Antibody variants against the UPF0225 protein BIY45_12090

The site on BIY45_12090, a UPF0225 protein from Pseudomonadota, poses a problem of mixed chemistry. Aromatic and aliphatic side chains lie among charged ones, beside loops with exposed backbone, so a binder has to cover the greasy parts while making up for the water it strips from the polar ones.

The target sequence is: MSPSDPCPCGLPHPYAACCGRFHAGEAAPDAEALMRSRYSAYVKQLPEYLLASWHPDTRPETLSLDEPAGQRTRWLGLTVHEHSKGDPDHAQVRFTARYRIGGGSAVKMQEHSRFVRLDGRWFYLDAFP

The starting antibody Fv is: VH: QVQLQESGAGLVKPSETLSLTCGVAGGSISYNTWSWIRQPPGKGLEWIGEINYEGITNYNPSLKSRVTISVDTSKSQFSLKLSSVTAADTAVYYCARIQIIYGAGRTLRYWGQGTLVTVSS VL: DIQMTQSPSILSASVGDRVTITCRASQSIGLALAWYQQKPGKAPTLVIYDAYFLLSGVPSRFSGTESGTEFTLTISSLQPDDFATYYCQQSNSYPYTFGQGTKLEIK

Backbone model:
Amino acid sequence: MSPSDPCPCGLPHPYAACCGRFHAGEAAPDAEALMRSRYSAYVKQLPEYLLASWHPDTRPETLSLDEPAGQRTRWLGLTVHEHSKGDPDHAQVRFTARYRIGGGSAVKMQEHSRFVRLDGRWFYLDAFP
Amino acid sequence: QVQLQESGAGLVKPSETLSLTCGVAGGSISYNTWSWIRQPPGKGLEWIGEINYEGITNYNPSLKSRVTISVDTSKSQFSLKLSSVTAADTAVYYCARIQIIYGAGRTLRYWGQGTLVTVSS
Amino acid sequence: DIQMTQSPSILSASVGDRVTITCRASQSIGLALAWYQQKPGKAPTLVIYDAYFLLSGVPSRFSGTESGTEFTLTISSLQPDDFATYYCQQSNSYPYTFGQGTKLEIK
């Protein structure tokens, strides 16, 4: 791992100076930063970070990012379309992530995510259908 | 750890209202989406609808005029009412909780054991 | 509504066989496809989510794949515990819809 590697989240910064800060324990300053750090955590296969940044009431009991034989996920990019806030402790982010599993078709996943702030830290809550 | 249990009357007369409650234990009823699904005997599964923590409901259009789903956070329960029932509404009714795991889809991760409701004169 | 069409409706097989069950969506659903196993008198249980991924604790003999709007569930070497009815379900669009089911029976 090189500190100069580009951050997977698509911002023009090295990983270590971008999402790597949040993976190392720094609190994300807003919901968009958290969402970008969670995307990077999927790319970097950091399930503990994903569970820790997931709201306790909505998180899965376990999370494995282990890939079935011959079906590795290749992450192709992230585009953030909108970051909106309701009150100071609630926020929404609309984004598109692209990826491919194994030799399958490229997938464009569009999500409208909700986030909540508890005791100064942001957590992923869920997504609108 | 999350456990769901359906309860309510097992026999309902035609034209009356089917009413079920799902008790939620071992997890929070807040911040989640709760669903009802039914299965007529010997047949497949039909999604009835869901309610999220903001009280927003989404119902199967085939049932929308007759269905109401509600949540009571103080009792850790959510409920189903289906009005004007006929024999076609005889089914095992399941409650379930939605889970997002990888983000592409929404799954019915936790299910109750199901309860048979028979609509008969 | 997105129609989910499963095939076959009934599949007879022996312990040790490799079996494949297919589910086709009437329009694109991306990877918003789950597979459930249901035994008589029991609630369905989740096996595969997001078309590919095994739920924690599901044996590795189960696998899921997709090609466009066609999804498959494969069991590489059947065990006695695997005889059940299998359903696919899409969650891309309301209403969520299930395939009609595939009953996997012992030959």

All structures and outcomes here are computed predictions, and no affinity has been measured. Numbering runs sequentially along each chain rather than following an antibody scheme, and binder residues are marked VH or VL. Each round alters the working design, meaning the best one so far, and is judged against it.

1. The change is VH N52D, in CDR-H2, where the asparagine has no steady contact with the target. The predicted affinity of the variant comes out ahead of the starting design's, and the change is kept. The aspartate forms a salt bridge with target R114, which already pairs with VH E54, so a second carboxylate near that arginine probably explains the gain. Contacts also appear elsewhere, including VH I100 against target W54 and a hydrogen bond from VH Y110 to target E61.

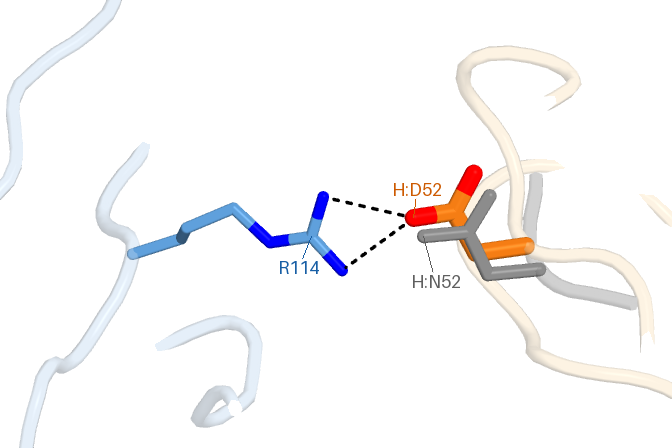
VH N52D beside target R114, with the old side chain in gray, the new one in orange and the target's residues in blue. The close-ups each come from a single predicted structure, whose polar contacts are dashed; the text counts only contacts that most of the models share.

2. VL L31V shortens a CDR-L1 leucine that rests on target Y99. This leaves the predicted hold on the target looser, so the leucine stays. The valine touches target V107 instead, and several CDR-H3 contacts are lost, among them VH I100 on target W54. A shorter, beta-branched side chain presumably cannot reach the tyrosine ring as leucine does.

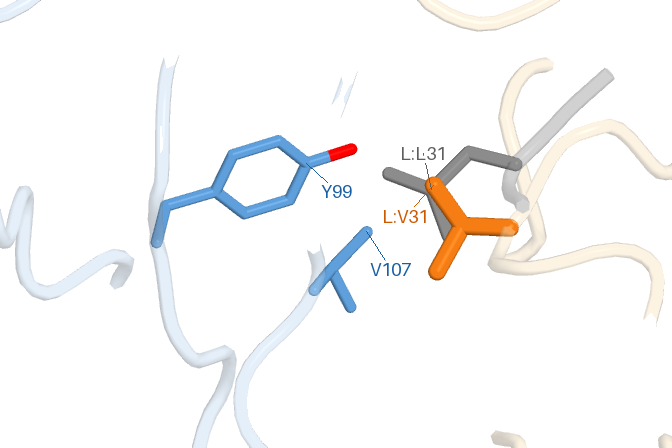
VL L31V with target Y99 and V107.

3. VL F53R replaces a CDR-L2 phenylalanine that lies against target E67. Modelled binding strength is higher than for the working design, and the arginine is carried forward. It makes a salt bridge with target E67 and a hydrogen bond to the backbone of target D66, while the neighboring VL Y52 gains contact with target P68. A positive charge likely suits this acidic loop better than a neutral ring does.

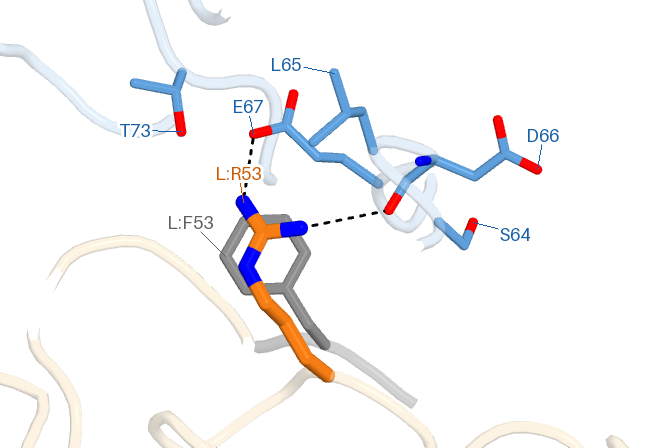
VL F53R with target S64, L65, D66, E67 and T73.

4. VH N32R alters a CDR-H1 asparagine that donates a hydrogen bond to the backbone of target D57. With arginine in place, predicted binding falls sharply, and the asparagine is retained. The arginine lies along target D57 and T58 and bonds to the backbone of both, so the contacts do not explain the loss. One possibility is that confining a long, charged side chain here costs more than those bonds repay.

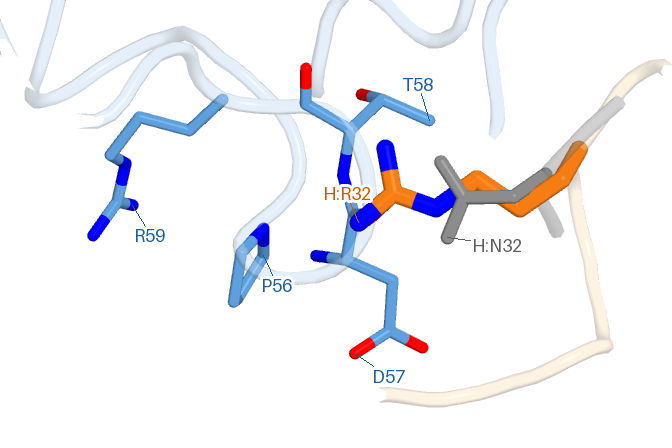
VH N32R with the target loop from P56 to R59.

5. VL R53Y exchanges the arginine that engages target E67 and the D66 backbone for a tyrosine. The variant's computed affinity comes out behind that of the working design, which keeps its arginine. The tyrosine finds a hydrogen bond to target T73 but makes neither of the old contacts, and CDR-H3 loses a backbone bond to target Y42 and its contact with target E111. A neutral hydroxyl seems a poor substitute for charge beside this loop.

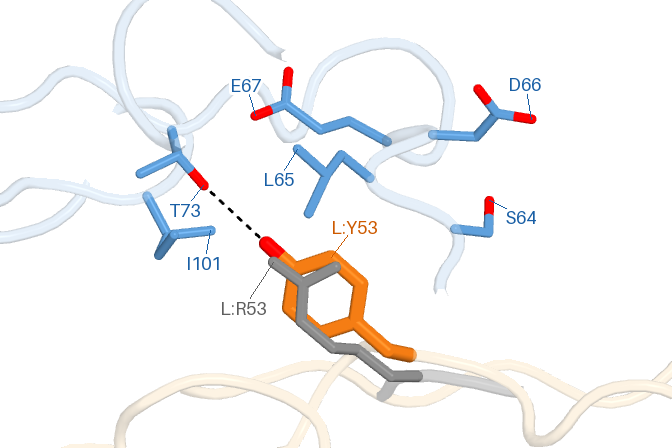
VL R53Y with target S64 to E67, T73 and I101.

6. Two changes come together, VH Y31H and VH R106S. The CDR-H1 tyrosine sits against target H55, D57 and L125, while the CDR-H3 arginine bonds to the backbone of target A127 and leans on P129. The pair leaves the modelled hold looser, and neither is adopted. The histidine preserves the tyrosine's contacts and adds a hydrogen bond to target D57, whereas the serine only grazes target A127. Lost contact with the target's C-terminal end is the likelier cause, though this round alone cannot separate the two changes.

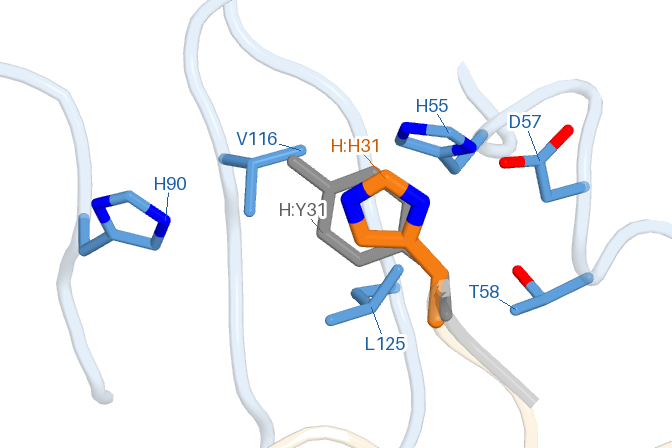
VH Y31H with nearby target residues, including H55, D57 and L125.

7. VH R106F, on its own, puts an aromatic ring in place of the arginine that meets target A127 and P129. Predicted binding strength is far lower than for the working design, so the arginine remains. The variant cannot be placed reliably on the target, which leaves no new contacts to read. Phenylalanine might cover a proline, but its side chain cannot donate a hydrogen bond to backbone, and I suspect the position needs both reach and a donor.

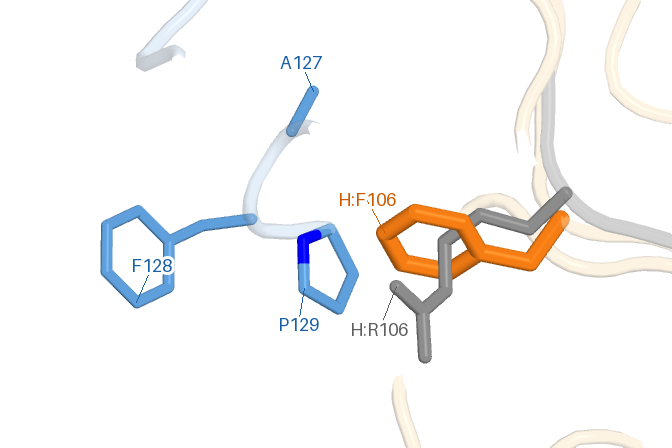
VH R106F laid onto the earlier design's pose, with target A127, F128 and P129.

8. VH Y102R is combined with VL R53F. The CDR-H3 tyrosine lies against target Y42 and L65, and the VL arginine engages target D66 and E67. With both in place, computed binding stays about level, and the working design is unchanged. VH R102 now makes the salt bridge to target E67, along with a hydrogen bond to T73 and one from its own backbone to Y42, while VL F53 settles on target I101. Since phenylalanine is the weaker option in round 3, the new arginine may be compensating by delivering positive charge to the same loop from the other chain.

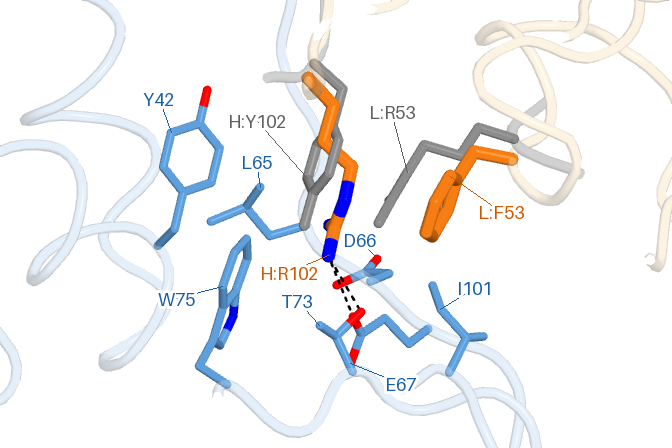
VH Y102R and VL R53F with target residues including Y42, L65, E67, T73 and I101.

9. VH Y53Q and VH Q99Y are made together. The CDR-H2 tyrosine covers target R114 and L125, and the CDR-H3 glutamine bonds to the backbone of target T58 while touching P60. Predicted affinity comes out far behind the working design's, and both changes are dropped. No trustworthy bound arrangement emerges for this variant. Removing a packed ring could be responsible, as could forcing a bulky one into a backbone-binding position, and the blame cannot be divided.

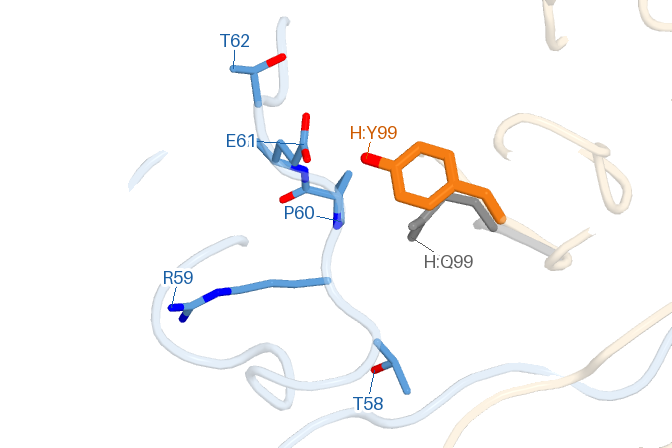
VH Q99Y laid onto the earlier design's pose, with target T58 to T62.

10. VL Y52N puts a small amide where a CDR-L2 tyrosine spans target P68, Q71 and I101. It leaves the predicted hold much as it was, and the tyrosine stays. The asparagine only brushes target P68, and the salt bridge from VL R53 to target E67 disappears too. The contacts do not account for such a flat result. It hints that the ring is dispensable, and that the arginine's charge near the loop may matter more than one particular pairing.

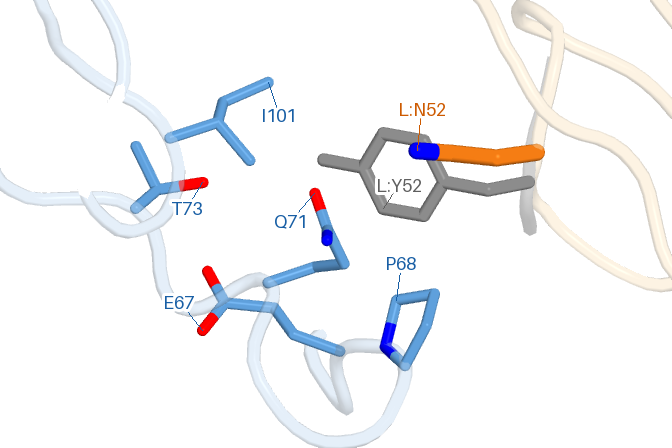
VL Y52N with target E67, P68, Q71, T73 and I101.

11. VL Y52M tries a flexible, nonpolar side chain for the same tyrosine on target P68, Q71 and I101. Modelled binding strength seems level with the working design, and the change is not taken up. The methionine keeps only the contact with target Q71. Again less packing carries no evident penalty, which suggests a tolerant position.

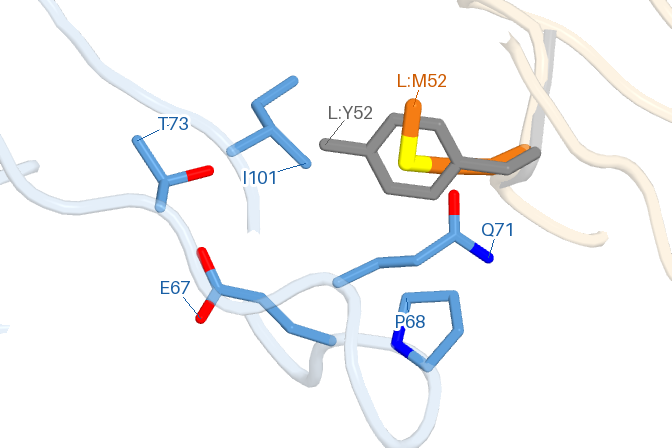
VL Y52M with target E67, P68, Q71, T73 and I101.

12. VH I101L alters a CDR-H3 isoleucine that makes only glancing contact with target W54, P60 and L63. With leucine in place, predicted binding holds steady, so the isoleucine is left alone. The leucine is similarly marginal, just reaching target P60 and L63. Moving a branch point probably matters little when neither isomer is closely packed against the target.

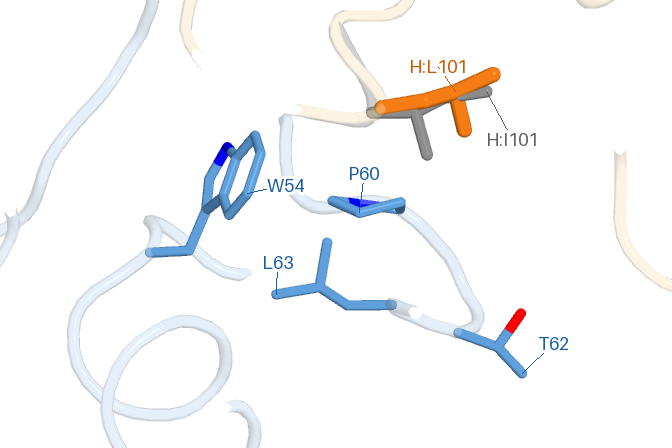
VH I101L with target W54, P60, T62 and L63.

13. VL R53D reverses the charge of the residue that meets target E67 and the D66 backbone. The variant's computed affinity comes out far behind, and the working design keeps the arginine. The aspartate makes no lasting contact, and the binder also loses interactions with target Y42, P68 and E111. Repulsion from the acidic loop is the natural reading. It fits the whole series at this position, where the neutral rings trail arginine and the negative side chain trails it by much more.

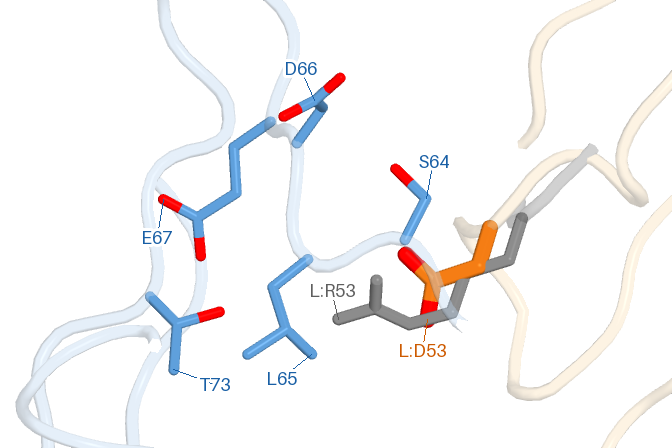
VL R53D with target S64 to E67 and T73.

14. VH Y31H now comes alone, replacing the tyrosine on target H55, D57 and L125. It leaves the expected hold about where it was and is not carried forward. The histidine touches the same residues and adds a hydrogen bond to target D57, which may merely replace bonds to water. Because this change is neutral by itself, the loss in round 6 most likely belongs to VH R106S.

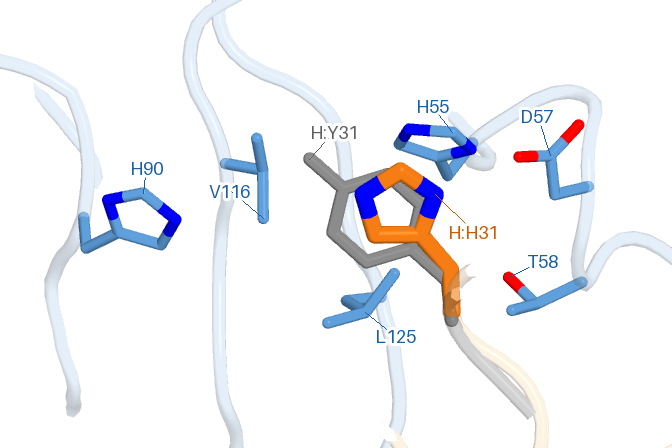
VH Y31H with target H55, D57, T58, H90, V116 and L125.

15. VH Q99D changes the glutamine that bonds to the target T58 backbone and rests on P60. With aspartate there, predicted binding falls steeply, and the glutamine stays. The modelled complex is too uncertain to assign contacts. Aspartate is shorter, cannot donate a hydrogen bond to a carbonyl, and would bring negative charge toward a target loop carrying D57 and E61. A need for glutamine's length and amide would also fit round 9, although a second change clouds that comparison.

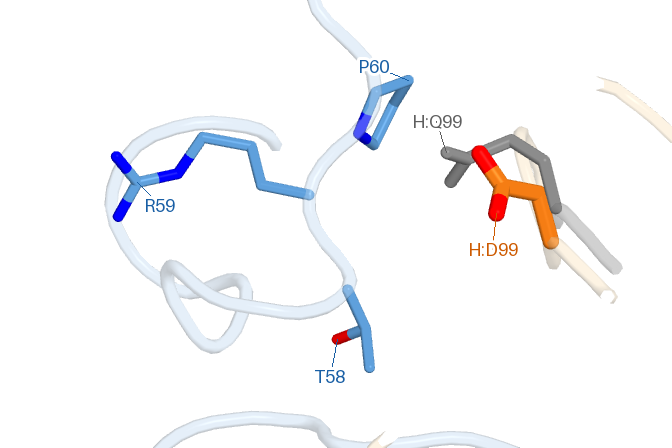
VH Q99D with target T58, R59 and P60.

16. VH Y53F and VL Y52F each remove a tyrosine hydroxyl, the first from the ring on target R114 and L125, the second from the ring on target P68, Q71 and I101. Predicted binding strength is higher than for the working design, and both are kept. Each phenylalanine retains its predecessor's partners, and VL R53 gains packing against target E67. Neither hydroxyl has a steady hydrogen bond to the target, so removing them may make the rings cheaper to bury. Neither change is tried alone, so the credit goes to the pair.

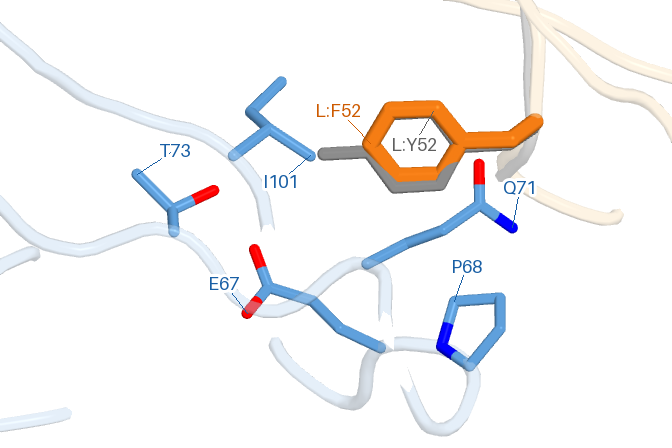
VL Y52F with target E67, P68, Q71, T73 and I101.

17. VH Y31F takes the hydroxyl from the tyrosine lying on target H55, D57 and L125. Set against the working design, the variant's computed affinity comes out even, and the tyrosine is retained. The phenylalanine covers the same residues. With tyrosine, histidine and phenylalanine faring alike, the ring probably does the work here and its polar groups matter little.

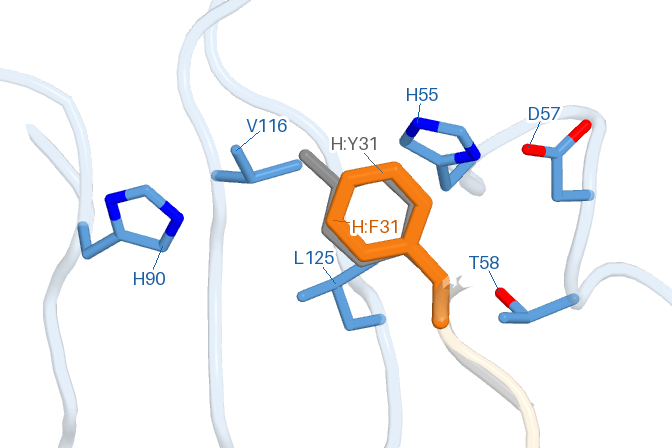
VH Y31F with surrounding target residues, including H55, D57 and L125.

The best design overall is the one from round 16, which carries VH N52D, VH Y53F, VL Y52F and VL F53R. It is predicted to bind far better than the starting design, and its interface is modelled with confidence.

Its sequence is: VH: QVQLQESGAGLVKPSETLSLTCGVAGGSISYNTWSWIRQPPGKGLEWIGEIDFEGITNYNPSLKSRVTISVDTSKSQFSLKLSSVTAADTAVYYCARIQIIYGAGRTLRYWGQGTLVTVSS VL: DIQMTQSPSILSASVGDRVTITCRASQSIGLALAWYQQKPGKAPTLVIYDAFRLLSGVPSRFSGTESGTEFTLTISSLQPDDFATYYCQQSNSYPYTFGQGTKLEIK

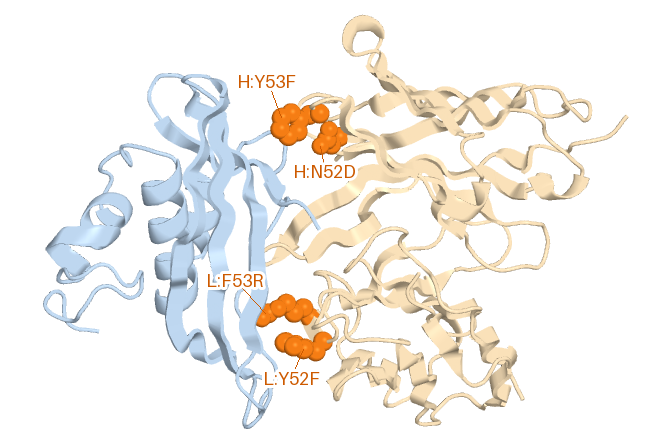
The whole final complex, with the target in pale blue, the binder in pale orange and the side chains that differ from the start as orange spheres.

The predictions favor a binder that matches charge locally. Target R114 is best met by carboxylates, here VH D52 and VH E54, while the acidic loop around target D66 and E67 prefers an arginine. VL R53 supplies it, and an arginine at VH 102 appears able to stand in.

They also favor hydrogen-bond donors of suitable length for the target's exposed backbone: a short amide at VH N32 for target D57, a longer one at VH Q99 for target T58, and VH R106 for target A127. Nonpolar packing completes the interface, with leucine preferred to valine at VL 31, and phenylalanines at VH 53 and VL 52 preferred, as a pair, to tyrosines. VH I100 and VH Y102 pack against the target in the final model too, though neither is varied alone.

There is latitude among rings at VH 31, between isoleucine and leucine at VH 101, and for smaller side chains at VL 52. What the predictions argue against is negative charge at VL 53 or VH 99, arginine at VH 32, and trading VH R106 for a short or aromatic side chain. Extra contacts in a model are not enough to justify a change, since they can accompany level or much weaker predicted binding.